# Fitting a minibinder to an open strand edge and a hydrophobic face

An exposed β-strand edge needs backbone hydrogen-bond partners, while the nonpolar side chains beside it need shelter from water. This site on a Bacteroidota 3-oxoacyl-[acyl-carrier protein] reductase asks a 90-residue minibinder to supply both at once. Every structure and every effect on binding described here is computed, not measured.

Target: MLTQKLLKNKKITTGGSIVFTCSISGTHIGVYGNVLYSTSKGAINAFVKNAALDLSQKRIRVNEVCPGMIDTRILDGSSITPDFLTAEMARYPFKRFGKPEEVAYGIIYLLSDASSFVTGTGIVIDGGFTLQ

Starting binder: GKKLRVLTMSSEDIDELIDELDEYYEEAEEELEEDGLDEEDAEEFAEFAEEIKRVLKEAPGIEYSDEEALEYFKEFIRKLPKSYFEEIKQ

The predicted pose of the binder on its target:
Amino acid sequence: MLTQKLLKNKKITTGGSIVFTCSISGTHIGVYGNVLYSTSKGAINAFVKNAALDLSQKRIRVNEVCPGMIDTRILDGSSITPDFLTAEMARYPFKRFGKPEEVAYGIIYLLSDASSFVTGTGIVIDGGFTLQ
Amino acid sequence: GKKLRVLTMSSEDIDELIDELDEYYEEAEEELEEDGLDEEDAEEFAEFAEEIKRVLKEAPGIEYSDEEALEYFKEFIRKLPKSYFEEIKQ
Repeated sequence: MLTQKLLKNKKITTGGSIVFTCSISGTHIGVYGNVLYSTSKGAINAFVKNAALDLSQKRIRVNEVCPGMIDTRILDGSSITPDFLTAEMARYPFKRFGKPEEVAYGIIYLLSDASSFVTGTGIVIDGGFTLQ
Repeated sequence: GKKLRVLTMSSEDIDELIDELDEYYEEAEEELEEDGLDEEDAEEFAEFAEEIKRVLKEAPGIEYSDEEALEYFKEFIRKLPKSYFEEIKQ
């Protein structure tokens, strides 16, 4: 109830906000997301922290979203999943990849005033894959 | 308040920014060398500049809420290596 009241009674305003995405898989879903994720994540994470501190003087926030594999085939209406994708999906706790909107909601949150005190950090959106 | 906008830098926008950074970073290194930047620090400057460009190229998703925020971000990146090395020297 509090959340509904906050959304109804307060305009969500656009503050200055920038969001980096470390790993987004298209239809070619990153084959080994953990490997790709680890090779570039540290540099992007450090960059995000430095930018967030500097741009805070302008009240601009800087954050990142770190998705697991995303199944963009849902956008194309495909009903057939190749065996290799089924095997990769089985490695996820939810037995599927993420949906494009599941990443988009994180980006929207970080771009909106709902996250006005969030800067220099990131949201992992991987269905718990990296917790295994 | 303003409406929420979700704006995205295209790969062309990122490539164009990287090309601009090449010029800014070359000038900045020359200025620092005239001010006494030694060879070891010049190598570190070059490595830092390459890392910034690599981050931009390897992070294919950059979203932002408004054009003013993006312009301040670009200004930050353009000045980052020189500002960093000027702070170290002080």

The starting design, our first lead, pairs its second strand and the following loop with target Ser17, Val19 and Thr21. Its second and third helices cover the face around target Phe20 and Phe47.

## 1. L4I and F73I

Together, L4I and F73I are predicted to weaken binding greatly. In the current lead, Leu4 rests on target Leu111 and Ser112, and binder Phe73 lies against target Ile18, Phe20, Phe47 and Leu55. Isoleucine may be too short to replace that ring, but the variant has no reliable pose and either mutation could be responsible.

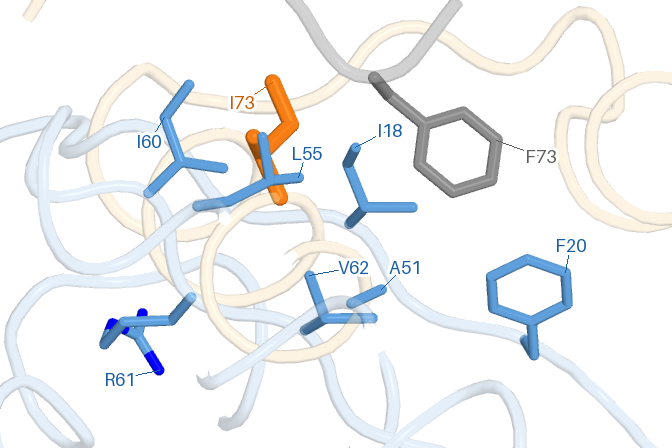
F73I overlaid on the earlier pose, with the old side chain gray, the new one orange, and target residues including Ile18, Phe20 and Leu55 blue. Throughout, dashed lines are the polar contacts of just the one model drawn; the text goes by what most predictions agree on, which may be fewer bonds.

## 2. E58Q and Y64L

The E58Q and Y64L design badly underperforms in silico and cannot be placed with confidence. Binder Glu58 only grazes target Ser40, and binder Tyr64 skims target Ser17, Ile18 and Leu111. Such light contacts do not explain the loss.

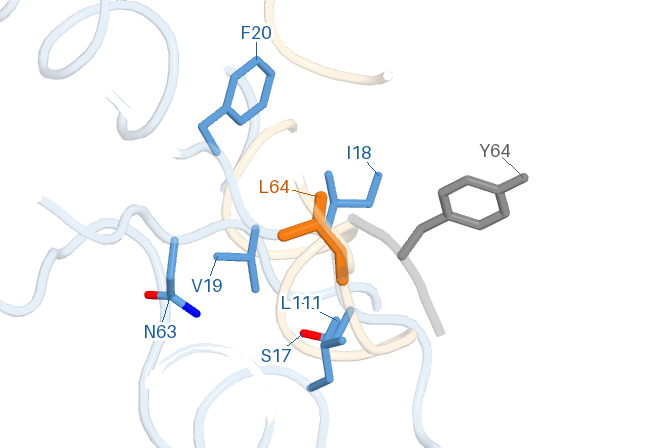
Y64L overlaid on the earlier pose, near target Ser17, Ile18 and Leu111.

## 3. V55I and E63T

With V55I and E63T, predicted affinity is higher, and this design becomes the current lead. On the second helix, Ile55 keeps valine's contacts with target Ala43 and Phe47, though not Ile44. Binder Thr63 preserves the backbone hydrogen bond to target Val19 and the packing against Ile107. The contacts show no obvious gain, but threonine suits strands and isoleucine suits helices better than valine does, so either may steady the fold.

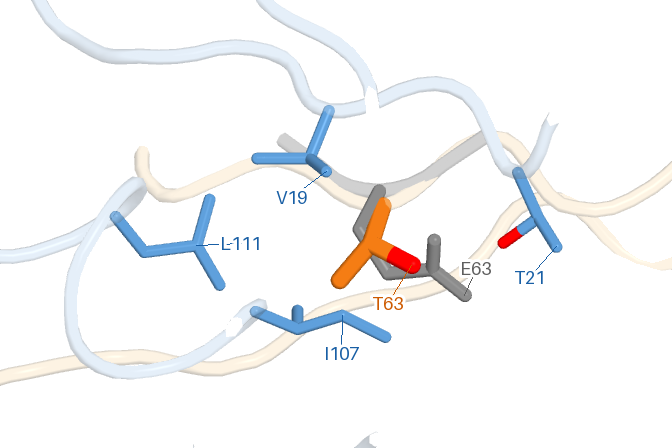
E63T beside target Val19 and Ile107.

## 4. R54L and Y64F

Adding R54L and Y64F is predicted to weaken binding. Binder position 54 makes no lasting contact as either residue, and both rings at 64 meet target Ile18. The binder shifts, however: despite gains elsewhere, its Leu4 leaves target Leu111 and Ser112, and its Ala69 leaves target Ile60. That rearrangement may account for the cost.

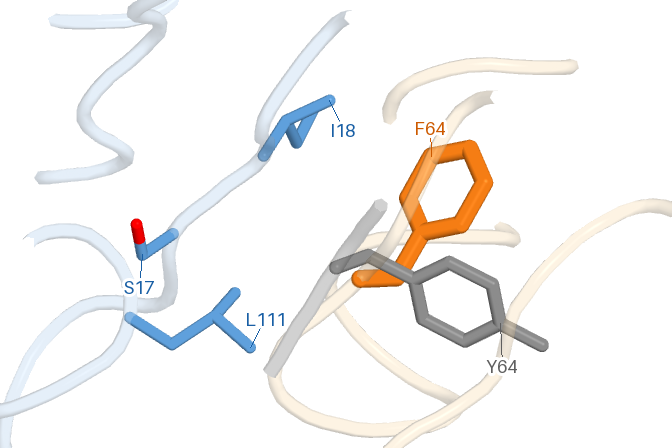
Y64F near target Ile18, with the old binder overlaid on the new pose.

## 5. A59F

A59F is predicted to strengthen binding and is carried forward. The alanine in this binder loop hardly reaches target Thr21, whereas phenylalanine settles against target Phe20, Cys22, Ile44 and Phe47. Neighboring binder residues Leu56 and Glu58 also pick up target Phe47 and Ile44, respectively. The ring appears to fill a vacant hydrophobic hollow.

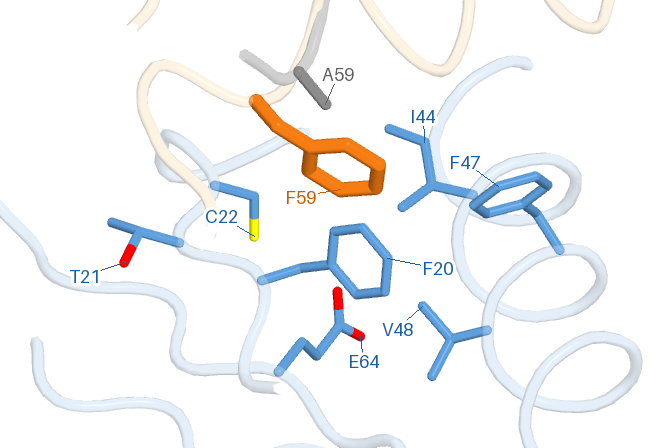
A59F among target Phe20, Cys22, Ile44 and Phe47.

## 6. I55Y and S65A

Combining I55Y with S65A gives much lower predicted affinity and no dependable pose. Tyrosine may be too bulky where binder Ile55 meets target Ala43, Ile44 and Phe47. Alanine, meanwhile, removes the hydroxyl with which binder Ser65 bonds to the backbone of target Ser17. The two effects cannot be separated.

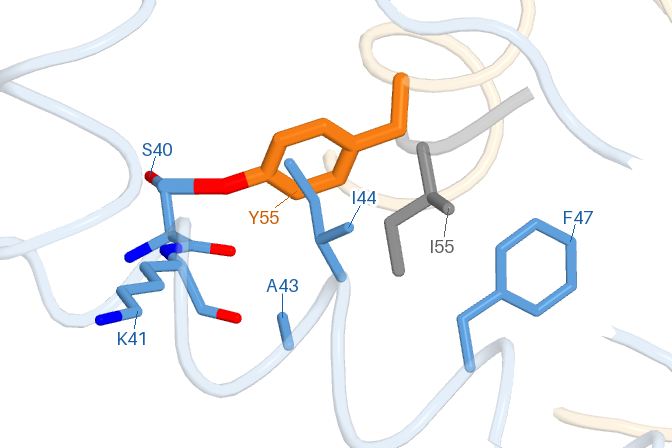
I55Y beside target Ala43, Ile44 and Phe47.

## 7. P60K

P60K underperforms the current lead in silico by a wide margin. Pro60, on the binder's second strand, lies against target Thr21. Lysine would loosen the backbone there, but without a trustworthy pose the cause remains uncertain.

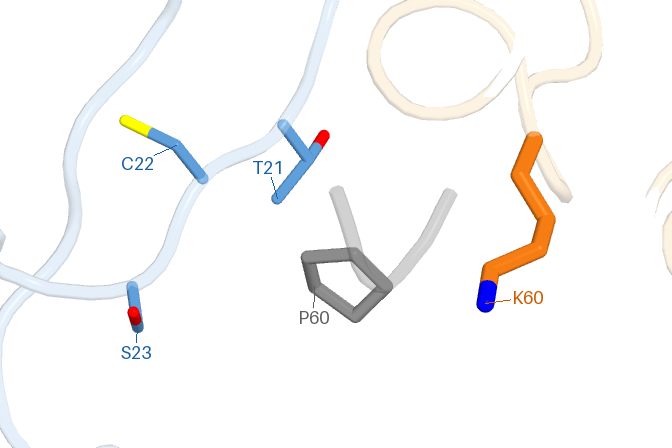
P60K overlaid on the earlier pose, near target Thr21, Cys22 and Ser23.

## 8. S65T and F73Y

For S65T with F73Y, predicted affinity is far lower. Binder Thr65 retains the hydrogen bonds to target Ser17 and adds contact with Leu111. The pose moves, and binder Tyr73 keeps target Phe20 but loses Ile18 and Phe47. A hydroxyl may be unwelcome in this nonpolar patch, although Thr65 could share the blame.

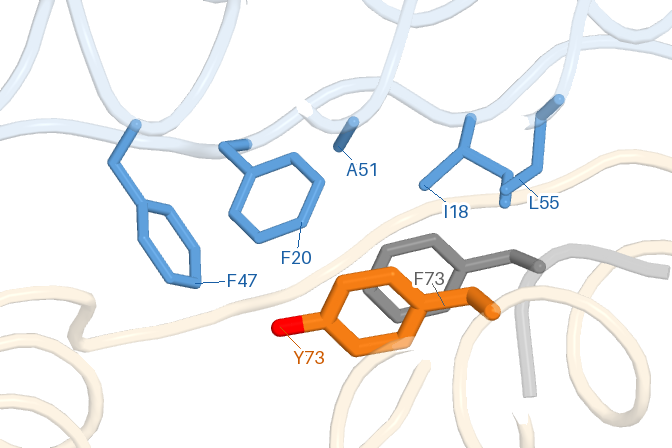
F73Y with target Ile18, Phe20 and Phe47.

## 9. F59I and Y72H

F59I and Y72H together underperform in silico. Binder Ile59 reaches only target Phe20, giving up Cys22, Ile44 and Phe47. On the binder's third helix, His72 holds target Lys58 and Ile60 but drops Thr14. Both smaller side chains cover less of the target, which plausibly explains the decline.

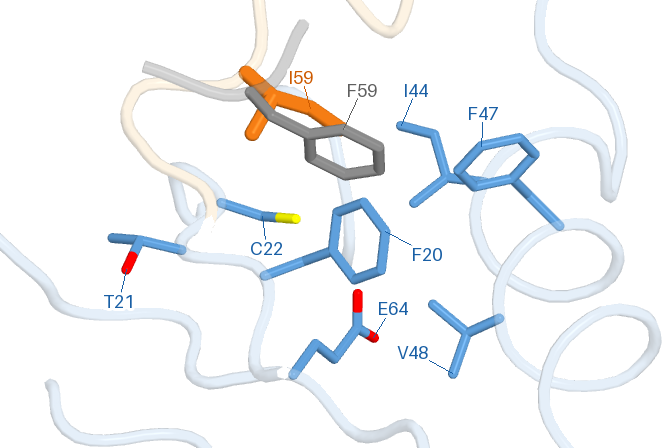
F59I facing target Phe20, Ile44 and Phe47.

## 10. L37K

L37K leaves predicted affinity about the same and is not kept. Neither leucine nor lysine in this binder loop stays in contact with the target, consistent with a position outside the interface.

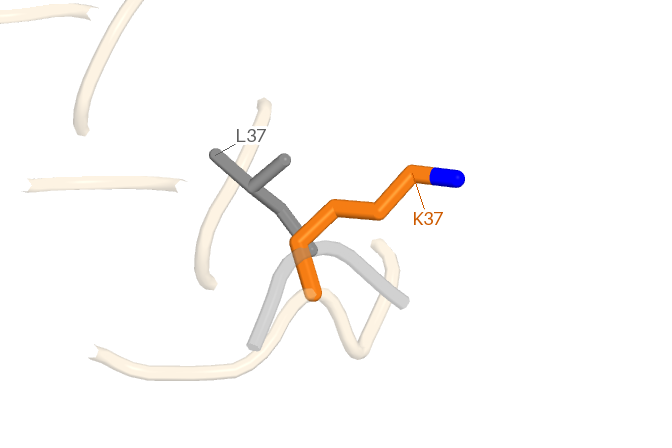
L37K, with no target residue close enough to draw.

## 11. F59S and Y64F

The pair F59S and Y64F is predicted to weaken binding sharply. Binder Phe64 still meets target Ile18, but the small, polar Ser59 merely brushes target Phe20 and Thr21, and binder Leu56 loses target Phe47. Emptying the hollow is the likelier cause, though this design does not isolate it.

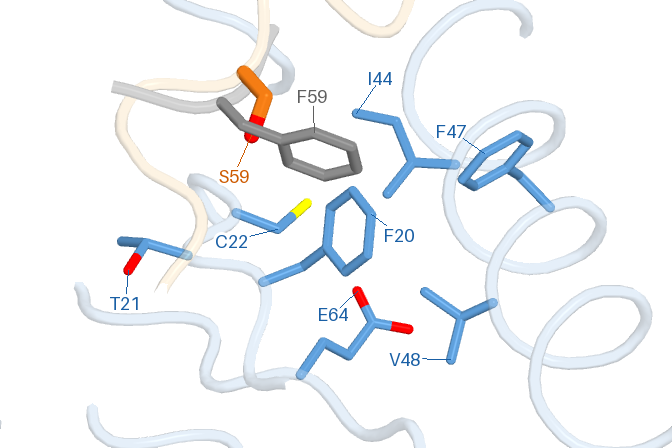
F59S with target Phe20, Thr21 and Phe47.

## 12. L4K and Y72E

With L4K and Y72E, predicted affinity is lower. Binder Lys4 trades packing on target Leu111 and Ser112 for a salt bridge to Asp113 and a hydrogen bond to the Gly15 backbone. Binder Glu72 forms a salt bridge with target Lys58 but loses Thr14. Charged groups are costly to desolvate, and these new pairs may not repay the lost packing.

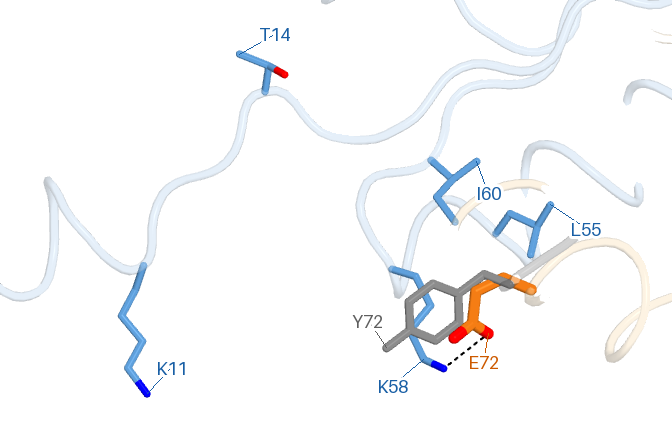
Y72E near target Thr14, Lys58 and Ile60.

## 13. E58K and T63S

E58K with T63S roughly matches the current lead in silico, so neither is retained. The binder's new Lys58 keeps target Ile44 and adds Ser40. Binder Ser63 loses target Ile107 but preserves the backbone bond to Val19. Either both changes matter little or they offset each other.

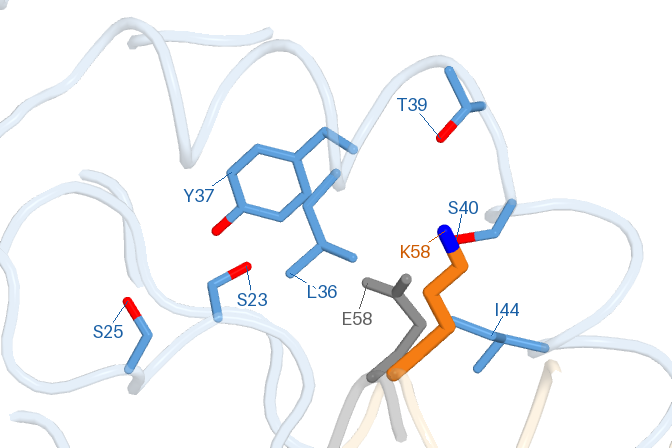
E58K beside target Ser40 and Ile44.

## 14. F59Q

F59Q lowers predicted affinity. The glutamine touches target Phe20 and hydrogen-bonds to the Thr21 backbone, but abandons Cys22, Ile44 and Phe47. This single mutation suggests that filling the hollow is worth more than a polar bond at its rim.

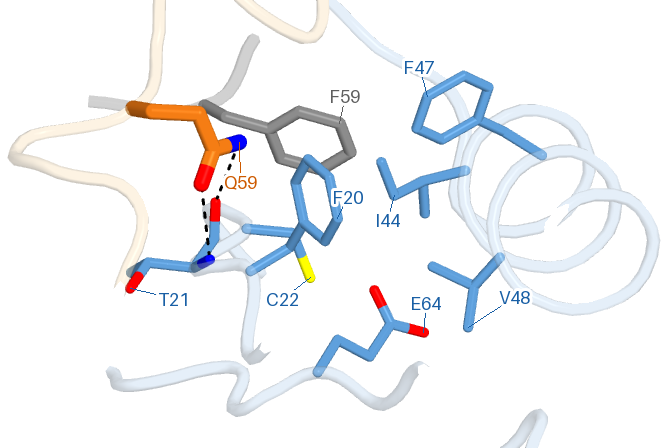
F59Q among target Phe20, Thr21 and Ile44.

## 15. E68G and A69G

The double mutation E68G and A69G is predicted to weaken binding. Binder position 68 loses target Thr14, and position 69 keeps only a glancing touch on target Ile18 and Ile60. Adjacent glycines may also destabilize the binder's third helix.

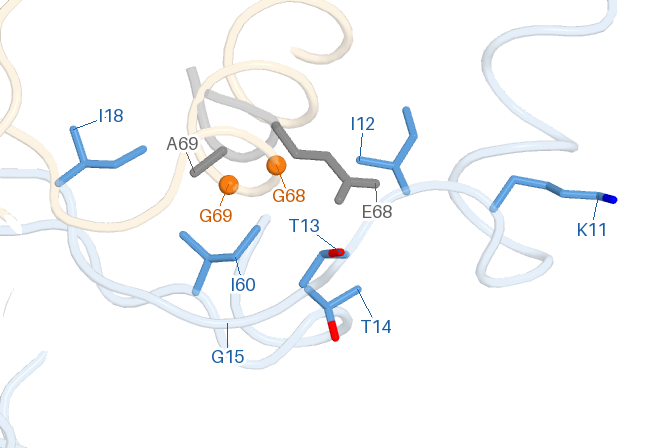
E68G and A69G near target Thr14, Ile18 and Ile60.

## 16. P60K and F76R

P60K combined with F76R outperforms the current lead in silico and replaces it. Binder Arg76 gives up phenylalanine's packing on target Asn50 and Ala51, keeps Leu55 and forms a salt bridge with Asp54. Binder Lys60 stays against target Thr21 and adds a backbone hydrogen bond to it, while binder Tyr72 and Phe73 both gain target Leu55.

Since P60K alone fares poorly on the same background, F76R makes the difference, perhaps by giving the target's carboxylate a charged partner. Whether it would help without Lys60 is untested.

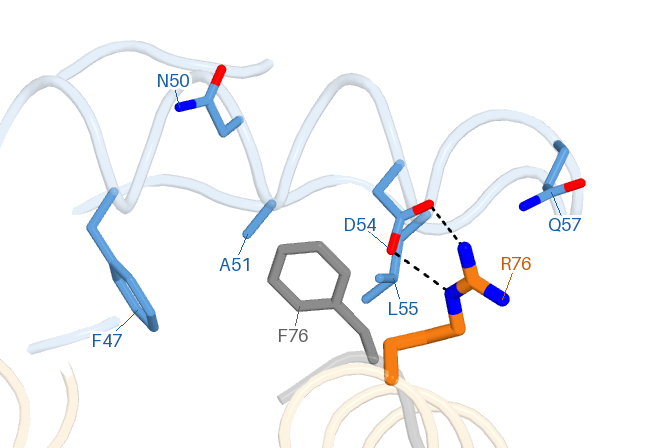
F76R beside target Asp54 and Leu55.

## 17. E68D and Y72R

E68D and Y72R give far lower predicted affinity, with no convincing pose. Binder Glu68 scarcely meets target Thr14, whereas binder Tyr72 lies on target Leu55, Lys58 and Ile60 and hydrogen-bonds to Gln57. Arginine would remove that ring and bring positive charge near target Lys58, a plausible but unproven cause.

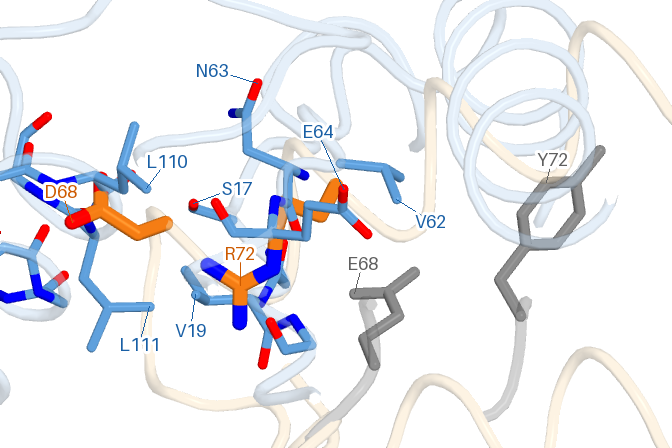
Y72R and E68D overlaid on the earlier pose, with target residues including Ile18, Phe20 and Leu111.

## What this target wants

The best design is number 16, which carries V55I, A59F, P60K, E63T and F76R. Its predicted affinity is far higher than that of the start, and its interface is modelled with confidence.

Final binder: GKKLRVLTMSSEDIDELIDELDEYYEEAEEELEEDGLDEEDAEEFAEFAEEIKRILKEFKGITYSDEEALEYFKERIRKLPKSYFEEIKQ

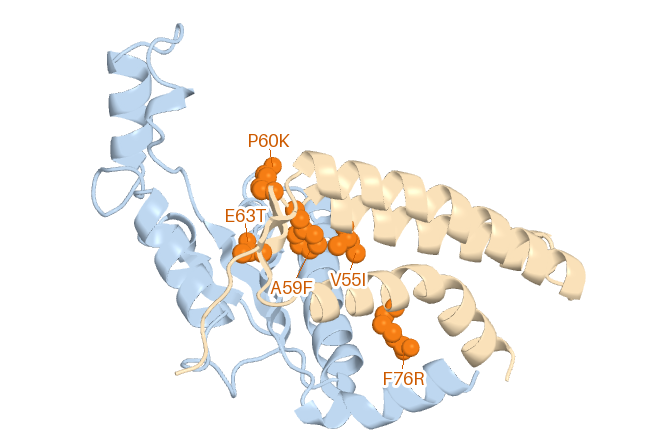
The final complex, with the target pale blue, the binder pale orange and the side chains changed from the start as orange spheres.

The predictions favor a binder whose backbone at positions 60, 61, 63 and 65 pairs with target Thr21, Val19 and Ser17, helped by the hydroxyl of binder Ser65. Beside that strand, they favor phenylalanines at binder positions 59 and 73, with isoleucine at 55, covering the face around target Phe20 and Phe47. At the margins, the preferred binder keeps Leu4, Tyr64, Ala69 and Tyr72 and, in company with Lys60, offers Arg76 to target Asp54.

The predictions disfavor smaller or polar residues at binder position 59. With less certainty, because the mutations come in pairs, they also argue against replacing Phe73 or Tyr72, putting a bulky ring at 55, adding glycines to the third helix, or assuming that any new salt bridge will repay lost hydrophobic packing.